The target was single-stranded DNA-binding protein from Streptomyces.

Target sequence: MNETMVTVVGNVATTPVYRELPTGPVARFRLAVPTRKYDRVQNTWSDGHTNFFTVWAWRALGTNVQGSVSVGEPVIVQGRLRVRDEERGGQHWTSADIEAVVVGHDLSRGTAAFRRVLKANPALTEPALREPALREPAAERDGEPSPVGR

Starting minibinder sequence: HPRRRGLDIIAPLERTFELAGKRRRIMAVLIRYGDGRAKVFANIYEIDDPGAPFVEEQALEIDELDLPPARQRELLEEGVALAIEQLAARLAQ

Here is the predicted structure of the unmutated complex.
Amino acid sequence: MNETMVTVVGNVATTPVYRELPTGPVARFRLAVPTRKYDRVQNTWSDGHTNFFTVWAWRALGTNVQGSVSVGEPVIVQGRLRVRDEERGGQHWTSADIEAVVVGHDLSRGTAAFRRVLKANPALTEPALREPALREPAAERDGEPSPVGR
Amino acid sequence: HPRRRGLDIIAPLERTFELAGKRRRIMAVLIRYGDGRAKVFANIYEIDDPGAPFVEEQALEIDELDLPPARQRELLEEGVALAIEQLAARLAQ
């Protein structure tokens, strides 16, 4: 099995797009990853090209990404790299995608508030009772500690 | 390892529009680099197709030190307009 595992560090460049598909929830966002180049004339490093990746986060990771990251935030993503070629509407599209295994805030560049995910009893999680939590703004999360118990 | 400066994403702008019979969302950001350059990038996707790839456009490159909020908004609006024009041209081919 020849999966290409990558770890990339960058900034969230789009609001995560969240959908509940028949195969489970998914969130996707663009990750901007700067490169560096050496200026031999000035003997200095400067910013080079910025690469963009599409990060795919499935199931529970997708729900957590939707509630946890916003545009601009520094993140570390680890997962499987896929280069996709697709034809849509007579046009060819190539993208560099990461099927994420882990997404986390890059604490070398800021702080983050951790909240433990509570396990829901399926008999108690009516659709109307679950809706509001998936729409909270990520930029100003409440910061309250996770409740004890589940 | 050379030292790395992270990107500074200093403003976002999001808008819904229709092009070529599809509802689309454009998500533009102004990115400030450590060397003082700034760029507007736009990412566009089809709203009704969650599997459709993002289309990426680098719309503007800016070499200005002072970017107050009104200037940031102006650049984002210009970048959005250019990105939509570029996508329209691609789809017309």

All structures and binding outcomes described here were computed, not measured.

Judged against the starting design, the R5N+G34A+F54Y mutant's predicted hold on the target was firmer. In a binder loop, Y54 lay against target R28, R30 and T54, as phenylalanine had. Binder N5 only grazed the target, A34 lost glycine's backbone hydrogen bond to target D47, and binder N43 gained contact with target F52. These contacts singled out no one mutation. All three were carried forward into the reference, the best design so far.

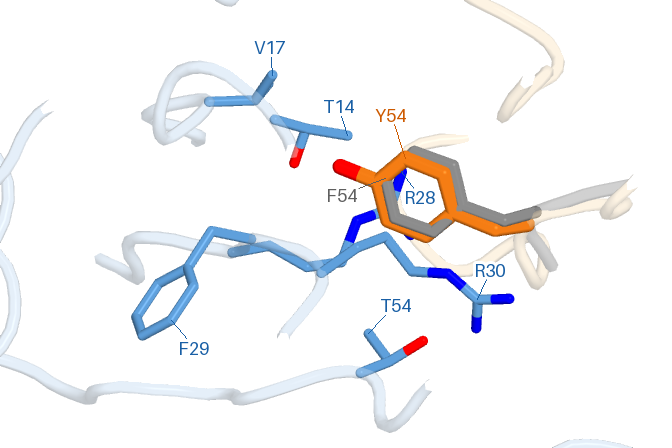
F54Y near target R28, R30 and T54, with the old side chain gray, the new one orange and target residues blue. The close-ups each come from a single predicted structure, whose polar contacts are dashed; some don't hold up in repeat predictions, and the text doesn't count them.

The T16E+I47N mutant was predicted to be a weaker binder than the reference. Binder position 16 had no lasting target contact either way, while loop residue N47 made a backbone hydrogen bond to target R19. However, the binder shifted, separating its P2, E14 and P53 from target W45, T15 and E86, respectively. Those losses may have outweighed the new bond.

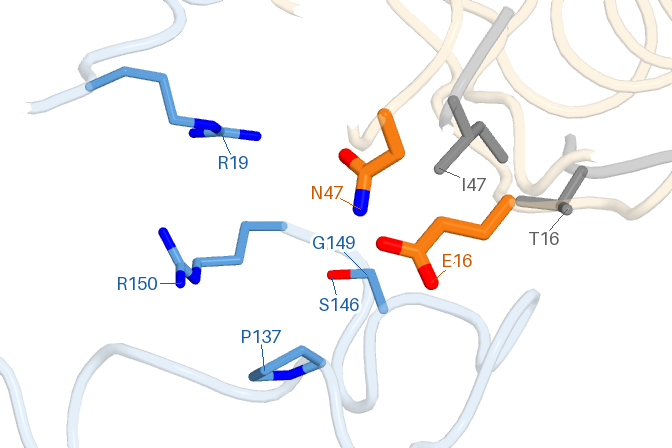
I47N and T16E, with target residues including R19.

As a result of I47L+Y54F, predicted affinity was lost. Binder L47 only brushed target R19, like isoleucine, and F54 kept the ring's packing partners. Elsewhere, binder N43 left target F52 and binder P50 lost its backbone hydrogen bond to target R28. The mutated sites themselves offered no clear explanation.

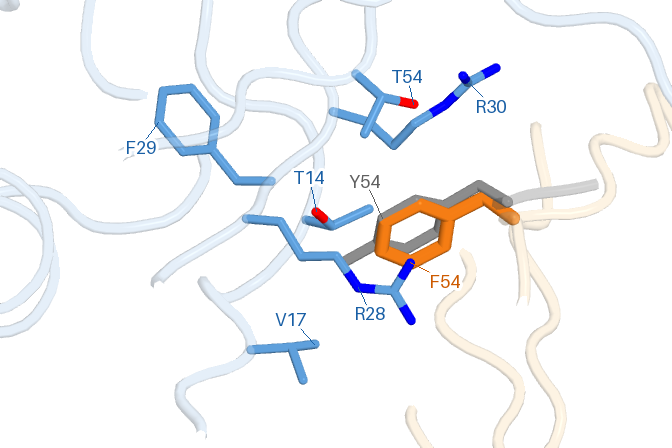
Y54F beside target R28, R30 and T54.

Our model estimated that N5H+E14V+P50Q greatly diminished binding. In the reference, binder E14 hydrogen-bonded to target T15, and loop residue P50 rested on target R19 and L21. Valine could not make that side-chain bond, and glutamine lacked proline's rigidity. Either might have mattered, but the mutant could not be placed reliably on the target, so its contacts were unknown.

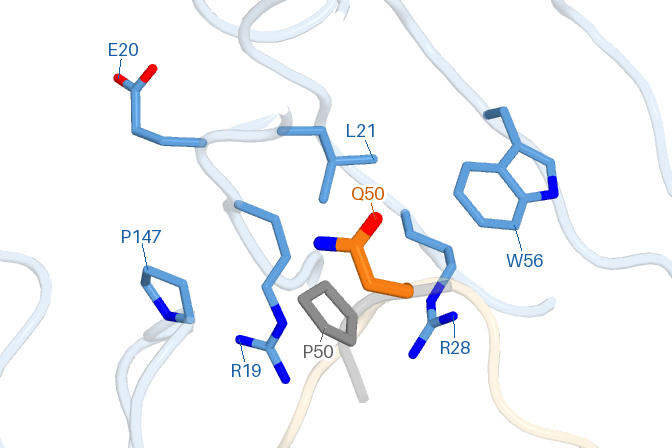
P50Q laid onto the reference pose, near target R19, L21 and R28.

Modeling suggested that, upon A34L+P53K, the binder lost much of its affinity. Both loop mutations made contacts: L34 packed against target R36 and D47, and K53 traded proline's packing on target E86 and R88 for a salt bridge to E86 and contact with target R150. Yet the binder moved, losing backbone hydrogen bonds to target R84 and Q91. Proline may have held the loop in a useful shape.

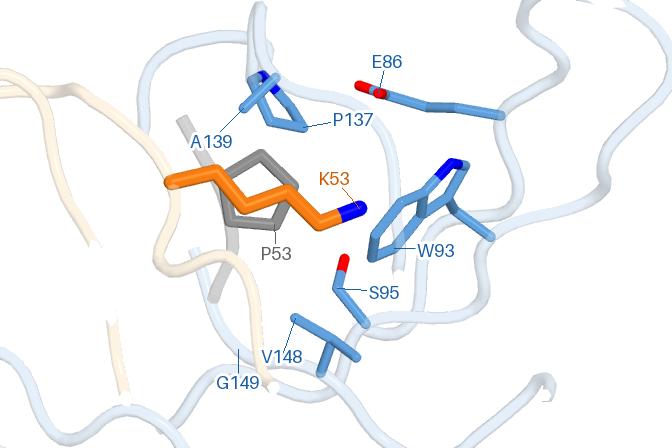
P53K with target E86, W93 and S95.

Relative to the reference, the M27Q+N43E mutant's modeled hold was looser. On neighboring binder strands, Q27 added a hydrogen bond to the backbone of target T15, and E43 formed salt bridges with target R28 and R30. But position 43 no longer touched target F52, the pose changed, and binder E46 and D49 lost their salt bridges to target R88. New charge pairs apparently came at the expense of existing ones.

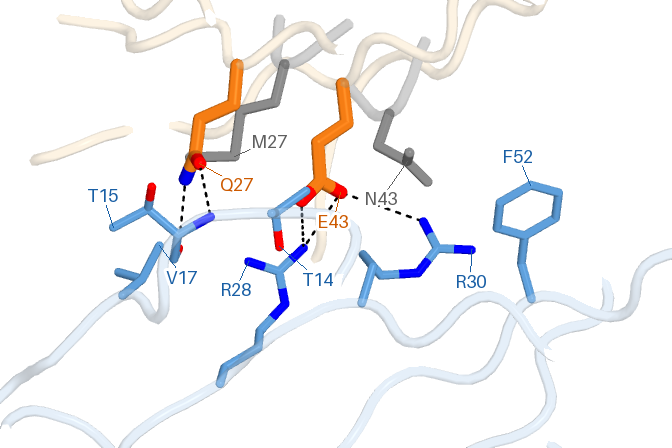
N43E and M27Q near target T14, T15, R28, R30 and F52.

The P12H+N43F mutant was computed to be a stronger binder and became the reference. Binder H12 sat against target V71, as proline had. Strand residue F43 gave up asparagine's hydrogen bond to target R30 but still packed against target T14, R30 and F52. A ring plausibly suited this patch of threonine methyl, arginine chain and aromatic surface, although its effect was not isolated. Binder D8 also gained a salt bridge to target R109.

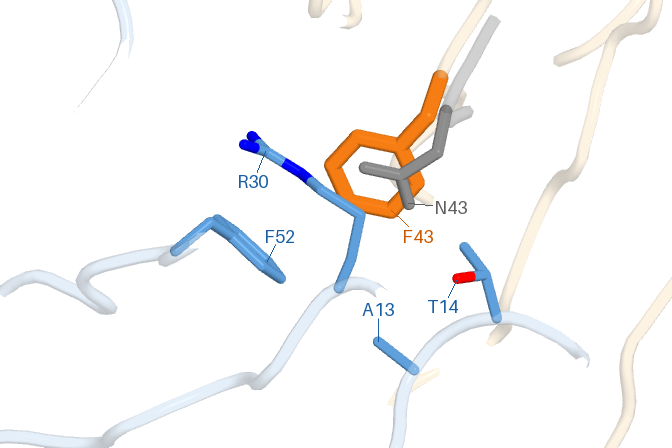
N43F among target A13, T14, R30 and F52.

With N5R+A34G+Y54F, predicted affinity was neither gained nor lost, and the reference stood. Binder R5 stayed peripheral, G34 kept the backbone hydrogen bond to target D47, and F54 packed as tyrosine had. These mutations exactly undid those of the first mutant, suggesting that their earlier benefit depended on the surrounding sequence.

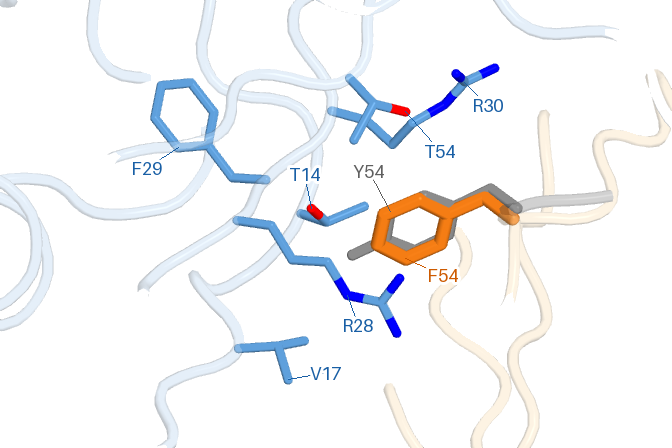
Y54F with target R28, R30 and T54.

By our model's estimate, P50G+Y54H+V55T diminished binding. Binder G50 kept little of proline's contact with target R19, H54 left the patch of target R28, R30 and T54, and strand residue T55 lost valine's contact with target W93. The pose also shifted. Smaller or more polar side chains probably removed too much packing from this stretch.

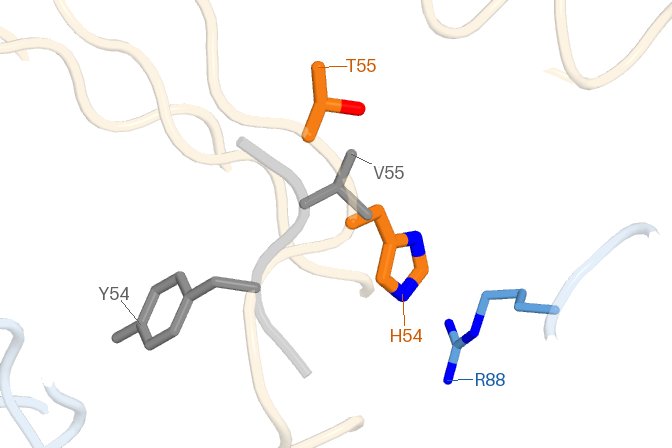
Y54H and V55T with target R88, the old binder laid onto the new pose.

Modeling suggested that, upon P50A+Y54W+V55I, the binder retained its affinity. Binder A50 lost the packing on target R19 but made a backbone hydrogen bond to target R28. W54 kept tyrosine's partners and also reached target T14 and V17, while I55 stayed on target W93. Preserving hydrophobic character seemed to be tolerated, but the extra bulk brought no net gain and was not kept.

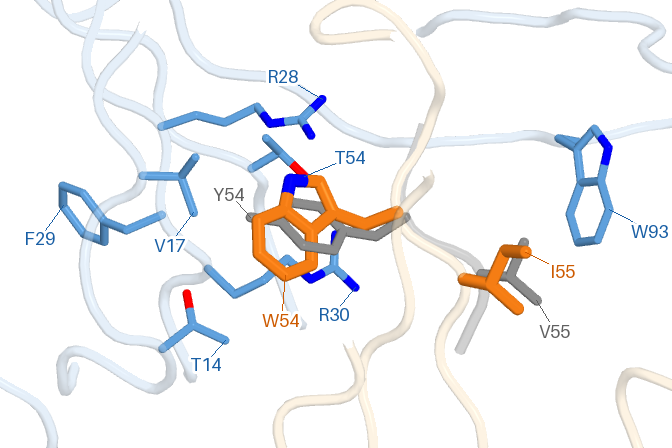
Y54W and V55I near target T14, V17, R28, R30, T54 and W93.

Compared with the reference, the R3N+Y54Q mutant's predicted grip was looser. Binder N3 removed both a like-charge approach to target R36 and the packing there. Q54 hydrogen-bonded to target R30 but no longer covered target R28 and T54, and the binder shifted. A flexible amide was probably a poor substitute for a broad ring lying against arginines.

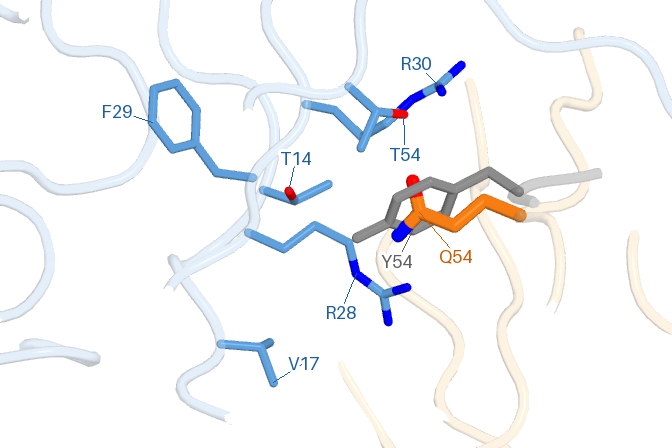
Y54Q beside target R28, R30 and T54.

The M27E+D35S+Q58E mutant was predicted to bind more strongly and became the reference. Where methionine had packed against target T14, strand residue E27 also reached target T15, hydrogen-bonding to its backbone and side chain. Loop residue S35 hydrogen-bonded to target D47 without aspartate's negative charge, while binder position 58 still had no stable contact. Better polar pairing and relief of repulsion were both plausible causes, but could not be separated.

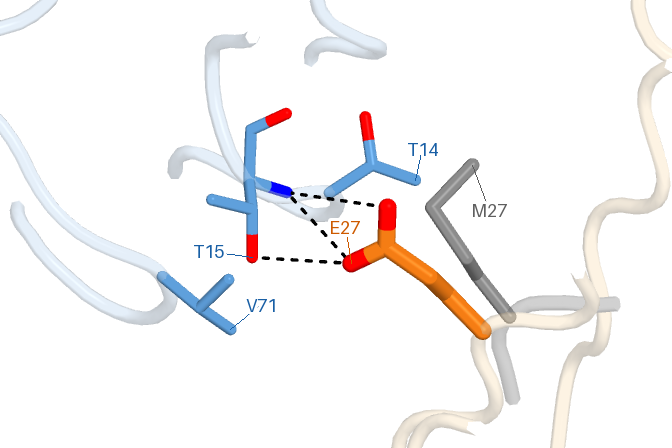
M27E near target T14, T15 and V71.

As a result of S35Y+I47Q+Y54W, computed affinity fell. Binder Y35 spread over target R36, W45, S46 and D47, but in a changed pose. Q47 lost the backbone hydrogen bond to target R19, and W54 left target R28, R30 and T54. Tryptophan had fitted there earlier, so its displacement probably reflected this combination or background rather than ring size alone.

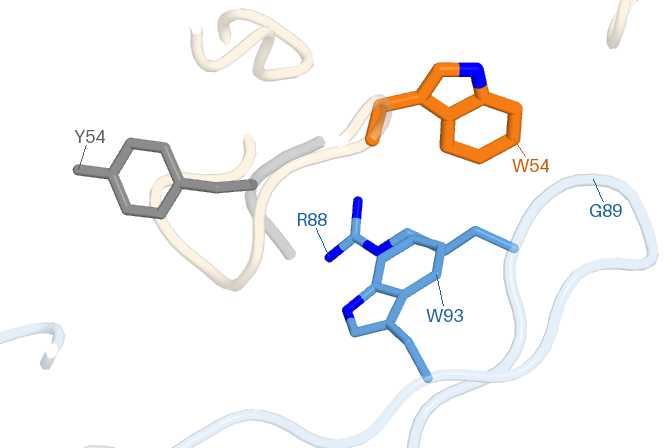
Y54W with target R88, G89 and W93, the old binder laid onto the new pose.

Our model estimated that E14Q+Q93R left binding essentially unchanged. Before and after, binder strand position 14 only skimmed target T15, and the binder's last residue only skimmed target Q91. Charge seemed to matter little at such marginal contacts, and neither mutation was kept.

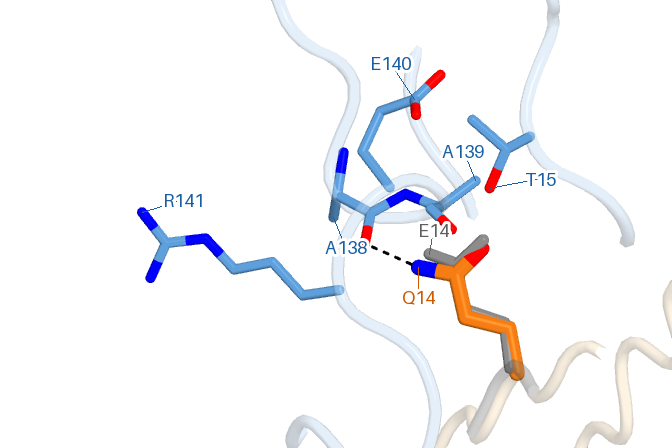
E14Q with target T15, E140 and R141.

Upon Y45W+G51A+L87N, the modeled binder retained its affinity. Strand residue W45 packed more fully against target V17, A51 preserved the loop's backbone hydrogen bond to target R84, and binder helix position 87 remained out of steady contact. The added packing gave no evident advantage, so the reference stayed.

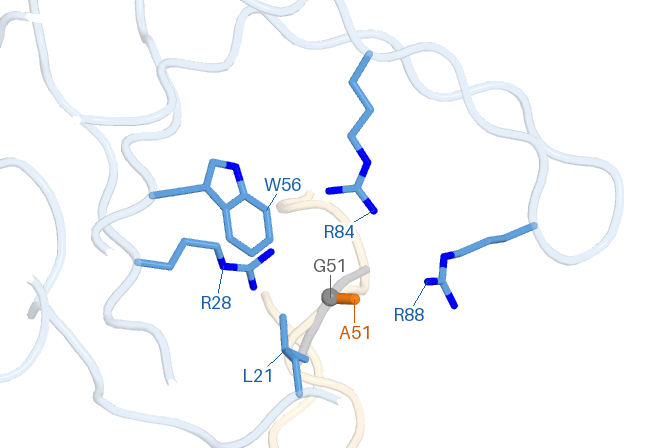
G51A near target L21, R28, W56, R84 and R88.

Judged against the reference, the R3Q+I9E+F41G mutant's predicted hold was far looser. Binder position 3 had no stable contact either way. On the strands, however, I9 had packed against target N11, A13 and G72, and F41 against target F52, and both replacements lost those contacts. Putting charge in a packing site and deleting a ring were the likely causes, and glycine may also have destabilized its strand.

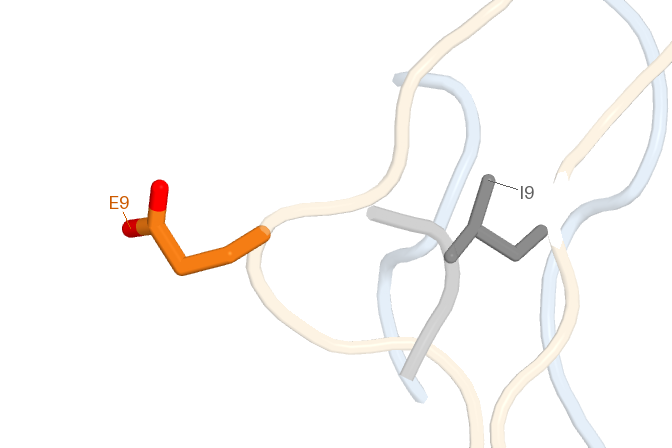
I9E, the old binder laid onto the new pose, with no target residue close enough to draw.

With N5M+G51E+L87A, expected affinity neither rose nor fell, and the mutations were not kept. Binder M5 lay against target R36 as asparagine had, and A87 made no steady contact. E51 added packing on target L21 and kept the backbone hydrogen bond to target R84, which evidently did not require glycine. Contacts lost elsewhere, with target R28 and W93, may have offset any gain.

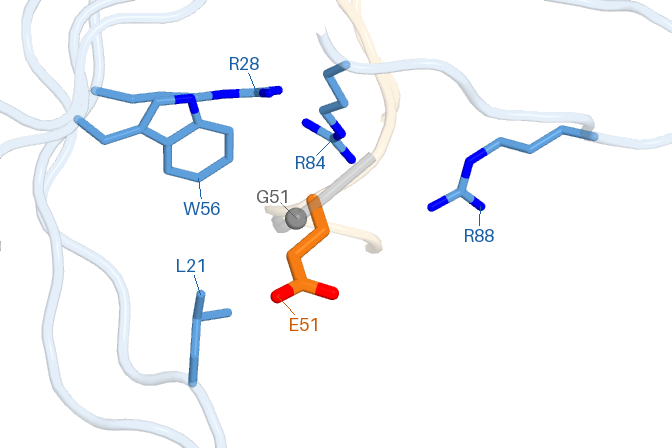
G51E near target L21, R28, W56, R84 and R88.

The best design overall combined R5N+G34A+F54Y, P12H+N43F and M27E+D35S+Q58E. It was predicted to bind far better than the starting design, with a confidently modeled interface.

Final sequence: HPRRNGLDIIAHLERTFELAGKRRRIEAVLIRYASGRAKVFAFIYEIDDPGAPYVEEEALEIDELDLPPARQRELLEEGVALAIEQLAARLAQ

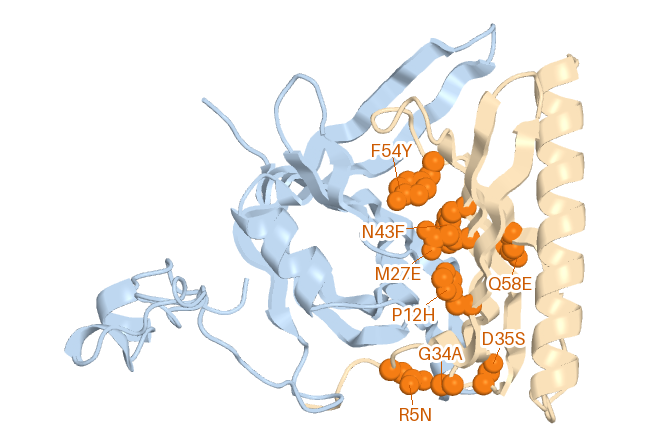
The final complex, with the target pale blue, the binder pale orange and side chains differing from the start as orange spheres.

Taken together, the predictions favored hydrophobic packing along the binder's strands: I9 against target N11, A13 and G72, F41 against target F52, F43 against target A13, T14, R30 and F52, and valine or isoleucine at 55 against target W93. Binder position 54 did best with a large aromatic ring over target R28, R30 and T54. Tyrosine was retained, while phenylalanine and tryptophan were tolerated in some combinations.

Around this packing, the predictions favored polar partners: glutamate at binder 27 for target T15, a small neutral side chain at binder 35 for target D47, and acids at binder 8, 46, 49 and 56 for target R109, R88 and R30. They disfavored mutants with charge at binder 9 or 43, glycine at 41, smaller or more polar residues at 54 and 55, or lysine replacing P53. Because mutations always came in groups, these preferences remained inferences. The recurring warning was that new contacts did not improve predicted binding when they came with a shifted pose and the loss of established ones.